# Fitting a minibinder to a DUF2795 protein

The binder covers a mostly helical surface on a DUF2795 domain-containing protein from Methanomicrobiales. Small alanines and serines lie there alongside a glutamine, a phenylalanine and positively charged lysines.

Target sequence: MRDAPTLVVRSMPEERPSVKGGQASAAQAASVEALSASAFQKFLGGMDYPAGKQDMISHAQKNKAPDAVIQVLEMFEDKTYHSAADVSKEFGRVK

Starting minibinder, 71 residues: SHPPTKKDVRDLLRRILDRVREKRETGETSLSEEELEDIRDGSQNLLGDVDRDDDPEALFAFAMFIFAEVQ

The two are predicted to dock like this:
């Protein structure tokens, strides 16, 4: 018996983040630990404040930031950041 | 022991940039060229934010993390 009548009729909660870049997932965990303050600042430079968490992620992606930068930003609290100093403090807290 | 000022942040960032130049010229570093460019670019970007930011203590602390990368 195949269990698959499952044509998932609707695409509901199948949205697991399951993107796999092969070795990238394991390397991503190590890369977050190794991400330097300077690399982070390089890809967050030029931000327009105030900015939300998603705004910062979009900015870093436009600057072609490595995945480690995005992963650190995903650890930030989802709130409004008003200055480079606010962002720097949060970087220090999550790293 | 006084709180860092904006001038202190700028001075530290300029010292970081000088150290990157020295490391590139001598080659005596375990840092890759990409890492040296990150330090240079991150420091230059932060230097551009100093005048607009009212918290030079936090920026100074962050610049110290960058300085540790290039010492």
């Amino acid at each position: 018996m195949r269990d698959a009548p499952t044509l998932v009729v609707r695409s509901m909660p199948e949205e697991r983040p399951s993107v796999k870049g092969g070795q990238a997932s394991a390397a991503q965990a190590a890369s977050v630990e190794a991400l330097s303050a300077s690399a982070f600042q390089k890809f967050l430079g030029g931000m327009d404040y105030p900015a939300g968490k998603q705004d910062m992620i979009s900015h870093a992606q436009k600057n072609k930031a490595p995945d480690a930068v995005i992963q650190v930003l995903e650890m930030f609290e989802d709130k409004t950041y008003h200055s480079a100093a606010d962002v720097s403090k949060e970087f220090g807290r999550v790293k | 022991s006084h709180p860092p000022t904006k001038k202190d942040v700028r001075d530290l960032l300029r010292r970081i940039l000088d150290r990157v130049r020295e490391k590139r010229e001598t080659g005596e570093t375990s840092l890759s060229e990409e890492e040296l460019e990150d330090i240079r670019d991150g420091s230059q970007n932060l230097l551009g934010d100093v005048d607009r930011d009212d918290d030079p203590e936090a920026l100074f602390a962050f610049a110290m993390f960058i300085f540790a990368e290039v010492q």

Every verdict on binding comes from a prediction about the interface, and the structures too are computed rather than measured. Each variant is made from the template, the best design so far, and replaces it only by outperforming it. Residues belong to the binder unless identified as the target's.

## 1. N45V and V70A

N45, in helix 2, hydrogen-bonds to the backbone of target K42 and rests against target G45, while V70, in helix 3, has no lasting target contact. What do N45V and V70A do together?

The variant outperforms the start in silico and becomes the template. V45 gives up the hydrogen bond and lies against target Q41 and G45; A70 stays out of contact. Nonpolar packing may repay the lost bond, but neither substitution can be credited alone.

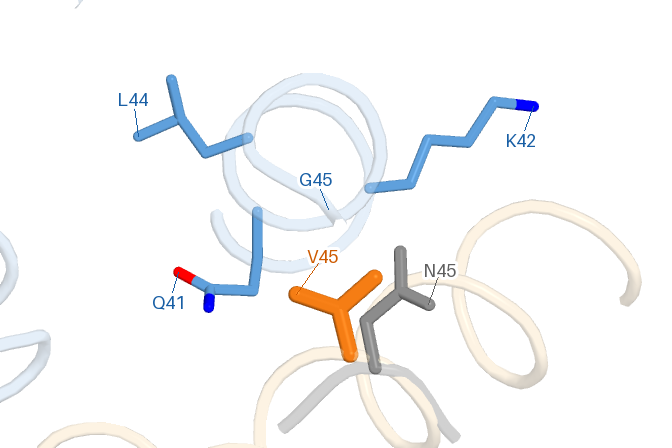
N45V with target Q41, K42, L44 and G45, showing the old side chain in gray, the new in orange and target residues in blue. Only one of the repeated predictions is pictured each time, with dashes for its possible hydrogen bonds; the description keeps to bonds found in a majority of the models.

## 2. E37I and D53N

E37, in helix 2, has no steady partner on the target. Loop residue D53 hydrogen-bonds to the backbone of target A84 and A85 and leans on the latter. How do E37I and D53N fare?

This variant is expected to be a much weaker binder. N53 keeps only the bond to target A84, and I37 grazes target K42. A carboxylate probably suits neighboring backbone NH groups better than a neutral amide does, though E37I may contribute.

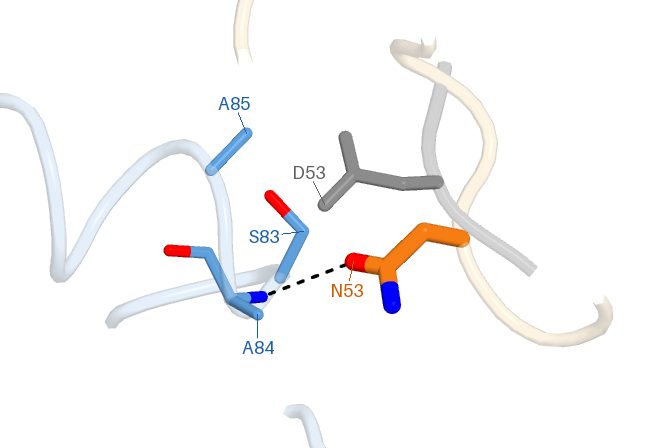
D53N beside target S83, A84 and A85.

## 3. V45N and D53E

V45 touches target Q41 and G45, and D53 bonds to the backbone of target A84 and A85. What follows from V45N with D53E?

The pair underperforms by a wide margin in silico. N45 regains its original contacts, and E53 bonds to and touches both alanines, but R52 loses its hydrogen bond to the backbone of target M47. The longer glutamate may preserve its bonds only by shifting the binder.

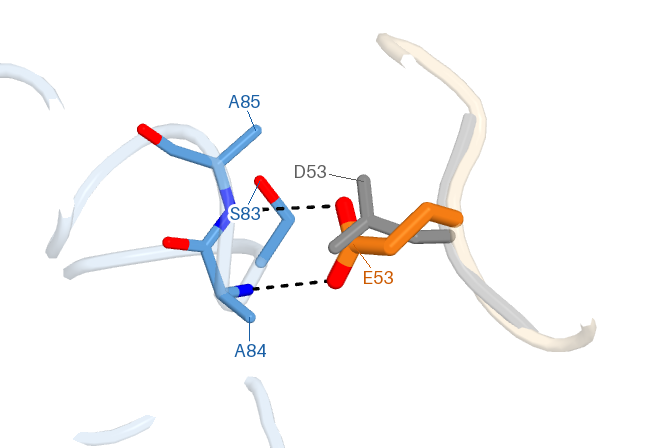
D53E near target S83, A84 and A85, with the old binder overlaid on the new pose.

## 4. G42S and V45W

G42, in helix 2, only brushes target S38, Q41 and K42, while V45 meets target Q41 and G45. What happens when G42S and V45W enlarge both?

Predicted binding is far weaker. S42 contacts target S38 and hydrogen-bonds to target Q41, and W45 lies on target Q41 and K42. Target K42 also trades its salt bridge with D41 for one with E34. The rearrangement suggests that added bulk disturbs the close seating of helix 2.

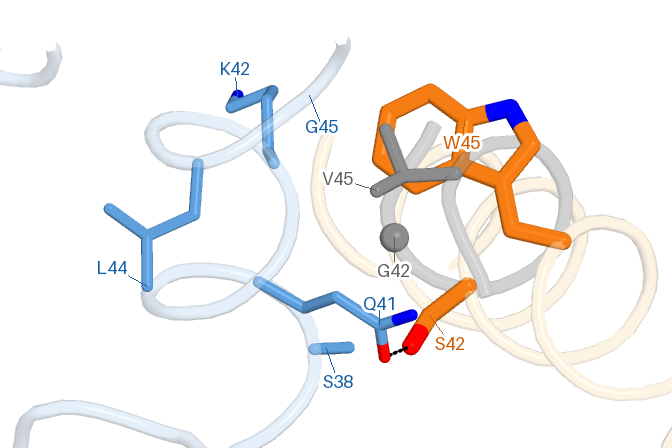
V45W and G42S among target S38, Q41, K42, L44 and G45.

## 5. R52V and E69H

R52, in helix 2, bonds to the backbone of target M47. E69, in helix 3, touches target S36 and hydrogen-bonds to the backbone of target A37 and S38, as well as the latter's hydroxyl. Where do R52V and E69H lead?

The variant falls far below the template in silico. It cannot be placed reliably on the target, so its contacts are unknown. Glutamate suits the exposed NH groups at the start of a helix, and histidine probably cannot reproduce that network; losing R52 may also matter.

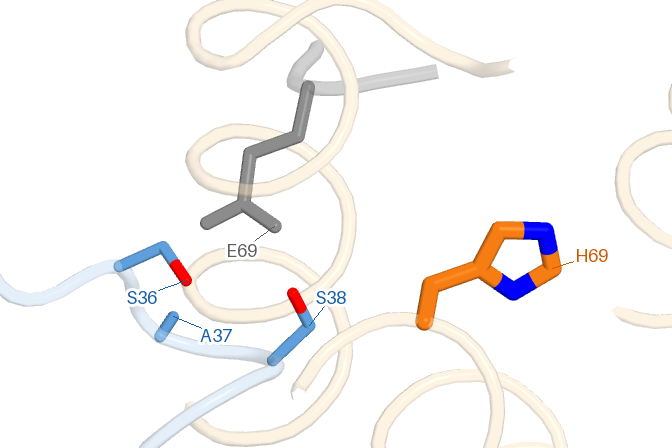
E69H near target S36, A37 and S38, with the variant overlaid on the earlier pose.

## 6. G42E and F62Y

G42 skims target S38, Q41 and K42, and F62, in helix 3, sits among target A37, Q41, S88 and F91. What is the effect of G42E with F62Y?

A much weaker binder is expected, and no trustworthy arrangement of the complex emerges. Glutamate may crowd the space that glycine leaves, or tyrosine's hydroxyl may fit poorly where the plain ring sits.

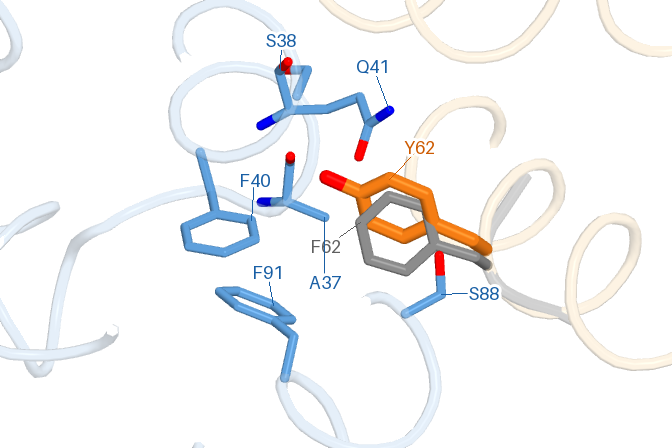
F62Y, superimposed on the earlier pose, among target A37, Q41, S88 and F91.

## 7. D49L and F65Y

D49, in helix 2, rests on target A84, while F65, in helix 3, hardly reaches target A37. How does a variant with D49L and F65Y compare?

It is expected to be a stronger binder, and both substitutions carry forward. L49 still meets target A84 and Y65 settles against target A37, although R52 loses its bond to target M47. Leucine plausibly suits an alanine methyl group better than a charged aspartate does, but Y65 could share the credit.

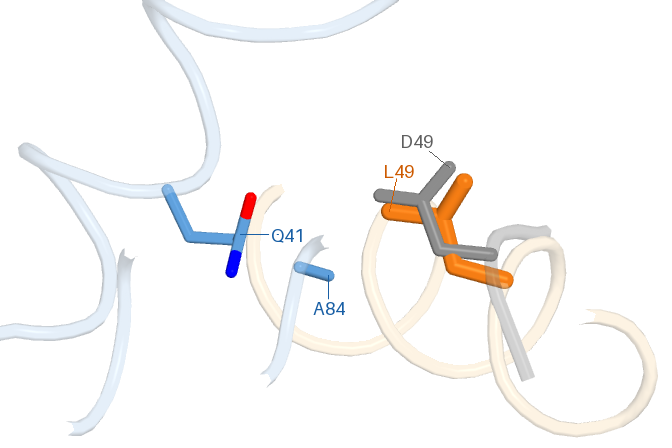
D49L beside target Q41 and A84.

## 8. G42L and D53Y

G42 lies just within reach of target S38, Q41 and K42, and D53 bonds to the backbone of target A84 and A85. What comes of G42L and D53Y?

The variant underperforms heavily in silico, and its position on the target is uncertain. Tyrosine probably cannot replace the compact carboxylate, and leucine may hold helix 2 away from the surface. Either could account for the loss.

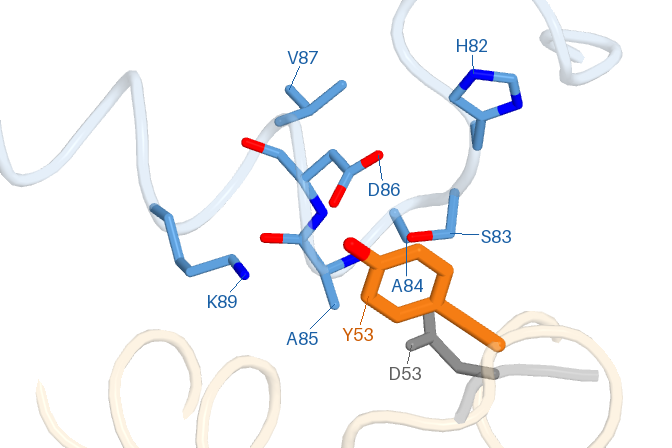
D53Y, superimposed on the earlier pose, near target S83, A84, A85 and K89.

## 9. V45N and Y65Q

V45 contacts target Q41 and G45, and Y65 lies against target A37. What results from V45N with Y65Q?

This pair outperforms the template in silico and takes its place. N45 now touches and hydrogen-bonds to target Q41, while Q65 only grazes target A37 and F91. Pairing the amides of N45 and target Q41 may help. However, variant 1 improves while removing that asparagine, so its value may depend on context, or the gain may come from Y65Q.

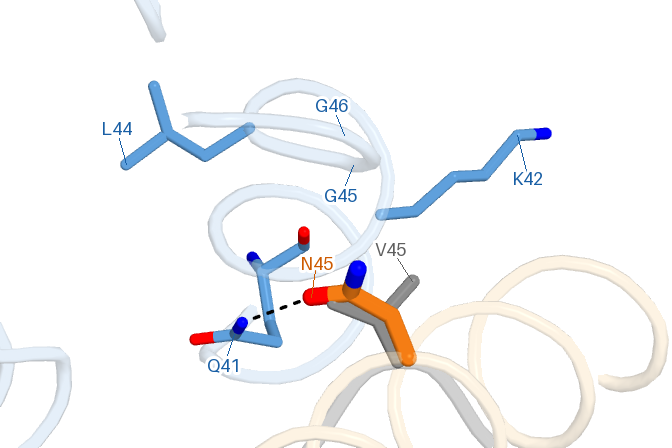
V45N with target Q41, K42, L44, G45 and G46.

## 10. D55I and E69K

Loop residue D55 touches target A85 and forms a salt bridge with target K89. E69 hydrogen-bonds to target A37 and S38. How do D55I and E69K affect the design?

Binding is predicted to be far weaker, with no dependable model of the complex. Isoleucine cannot form a salt bridge, and lysine's charged amine cannot accept hydrogen bonds, so both polar attachments are probably lost.

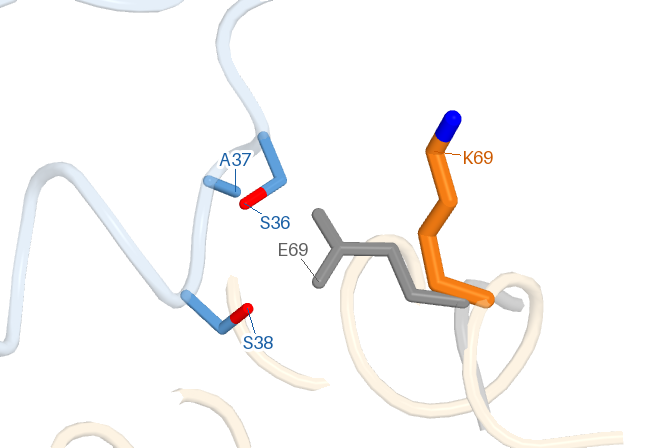
E69K beside target S36, A37 and S38, with the variant laid over the earlier pose.

## 11. A58L and E69P

A58, in helix 3, nestles against target A85 and K89, while E69 engages target S36, A37 and S38. What do A58L and E69P bring?

In silico, the variant greatly underperforms. P69 has no lasting target contact; L58 keeps alanine's partners, but D55 loses its hold on those same residues. Proline removes the carboxylate and may distort helix 3, while leucine may crowd D55 aside.

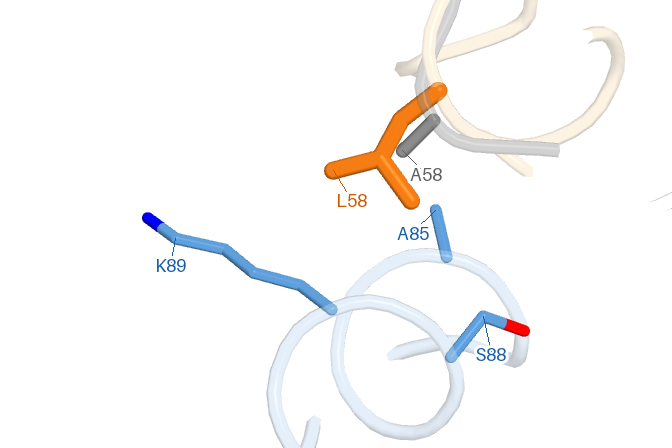
A58L against target A85, S88 and K89.

## 12. D38Y and F62L

D38, in helix 2, touches target S38 and A39 and forms a salt bridge with target K42. F62 contacts target A37, Q41, S88 and F91. How do D38Y and F62L turn out?

The variant is expected to be a weaker binder. Y38 spreads over target Q28, A39, K42 and F43 without the salt bridge, and L62 reaches only target Q41 and S88. The new packing apparently fails to repay the lost charge pair and phenyl ring.

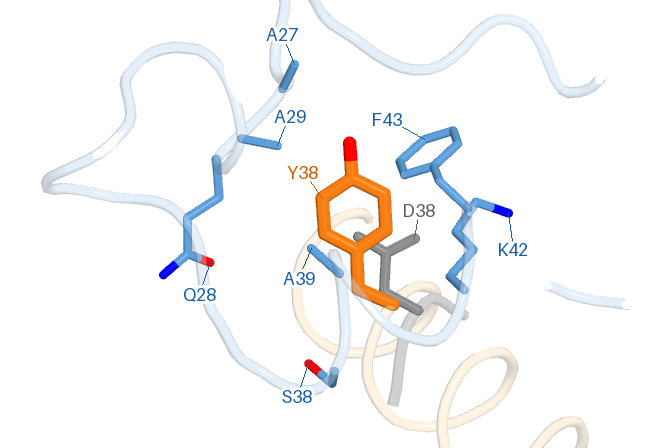
D38Y among target Q28, S38, A39, K42 and F43.

## 13. R24M and L49Y

R24, in helix 1, makes no regular target contact, and L49 rests on target A84. What happens with R24M and L49Y?

Predicted binding is about the same, so the template stays. M24 remains off the interface. The binder's Y49 touches target A84 and target Y49 and hydrogen-bonds to the backbone of target M47. The position seems to accept a larger side chain, though the contacts do not explain the lack of gain.

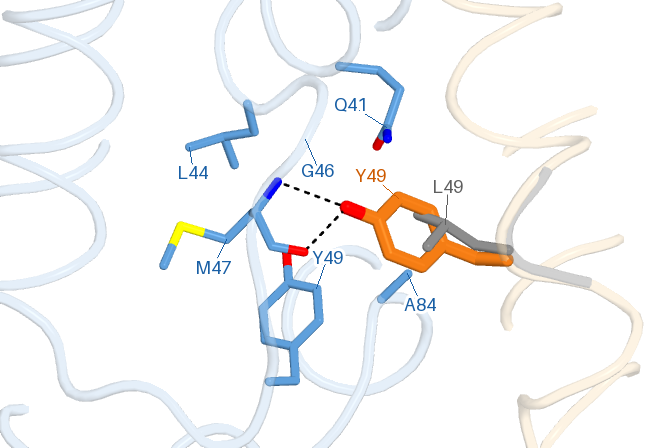
L49Y near target Q41, M47, Y49 and A84.

## 14. N45H and F62V

N45 hydrogen-bonds to target Q41, and F62 spans target A37, Q41, S88 and F91. Where do N45H and F62V leave the design?

They leave it far behind the template in silico. H45 touches target Q41, L44 and G45 and bonds to the backbone of target L44. V62 misses target A37 and F91, and L49, D53 and A58 each lose some packing. Valine is probably too small to replace the ring, though histidine may also shift the interface.

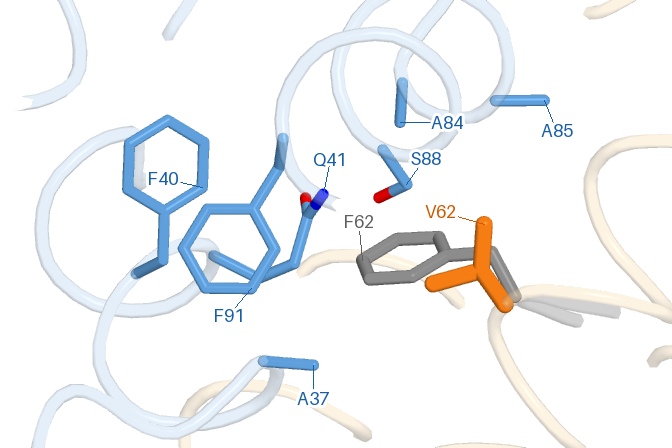
F62V among target A37, Q41, S88 and F91.

## 15. I16T and E28R

Neither I16, in helix 1, nor E28, in a loop, has a steady target partner. What is the effect of I16T and E28R?

The variant roughly matches the template in silico and is not kept. T16 and R28 also stay out of contact, which probably explains the indifference.

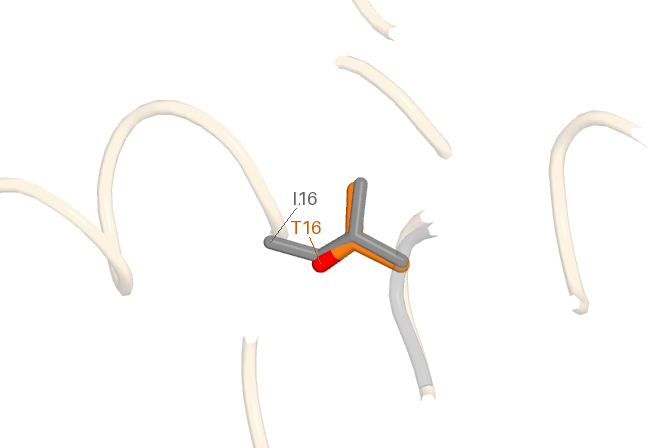
I16T, with no target residue near enough to draw.

## 16. N45Q and A58D

N45 bonds to target Q41, while A58 sits against target A85 and K89. How do N45Q and A58D compare with the template?

The result is expected to be a much weaker binder. Q45 touches target K42 and G45 and lacks the hydrogen bond. D58 keeps alanine's neighbors, but D55 loses its salt bridge to target K89 and L49 leaves target A84. Aspartate may be costly to bury or may repel D55, and the longer glutamine may add to the loss.

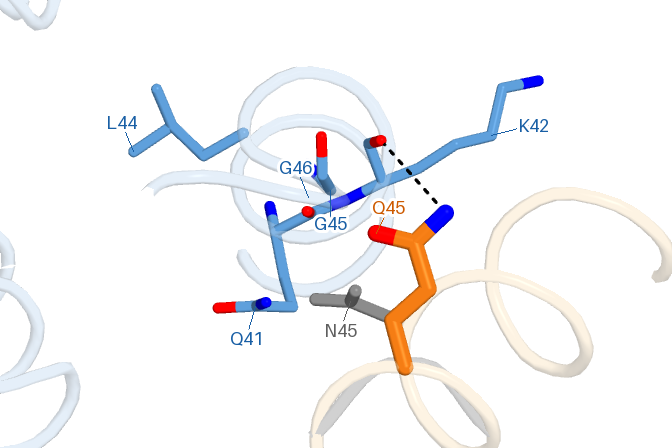
N45Q near target Q41, K42 and G45, with the old binder overlaid on the new pose.

## 17. E37Q and F62E

In this template, E37 forms a salt bridge with target K42, and F62 lies among target A37, Q41, S88 and F91. What follows from E37Q and F62E?

The variant underperforms in silico. Q37 loses steady contact, while E62 touches and hydrogen-bonds to target Q41 and S88 but misses target A37 and F91. The new polar bonds seem insufficient to offset the lost nonpolar packing and salt bridge.

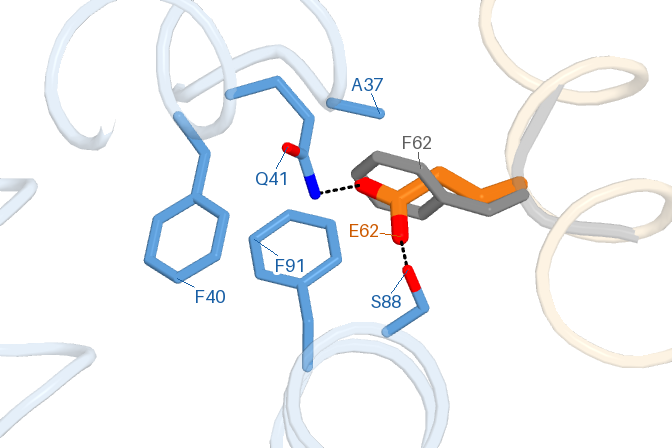
F62E with target A37, F40, Q41, S88 and F91.

## What the predictions favor

Variant 9 is the best design overall. It differs from the start by D49L, F65Q and V70A, has a confidently modelled interface, and is expected to be a much stronger binder.

Final sequence: SHPPTKKDVRDLLRRILDRVREKRETGETSLSEEELEDIRDGSQNLLGLVDRDDDPEALFAFAMQIFAEAQ

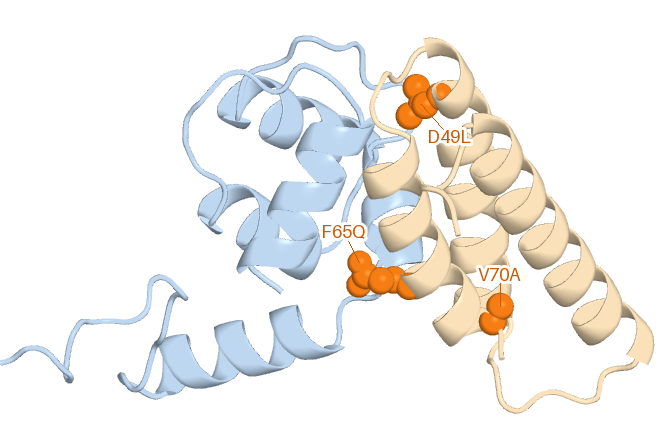
The final complex, with the target pale blue, the binder pale orange and side chains that differ from the start as orange spheres.

The predictions favor a phenylalanine at binder position 62, reaching target A37 and F91, flanked by carboxylates that grip the target's backbone: D53 at target A84 and A85, and E69 at target A37 and S38. Further acidic residues meet the lysines, with E37 and D38 at target K42 and D55 at target K89. Leucine or tyrosine suits position 49 beside target A84, and position 45 takes asparagine or valine depending on context.

The predictions disfavor replacing D53, F62 or E69, even with close relatives where those are tried, and enlarging G42 or A58. Because the substitutions come in pairs, these preferences are inferred from recurring patterns. Together they favor keeping the close fit and backbone hydrogen bonds over adding contacts at their expense.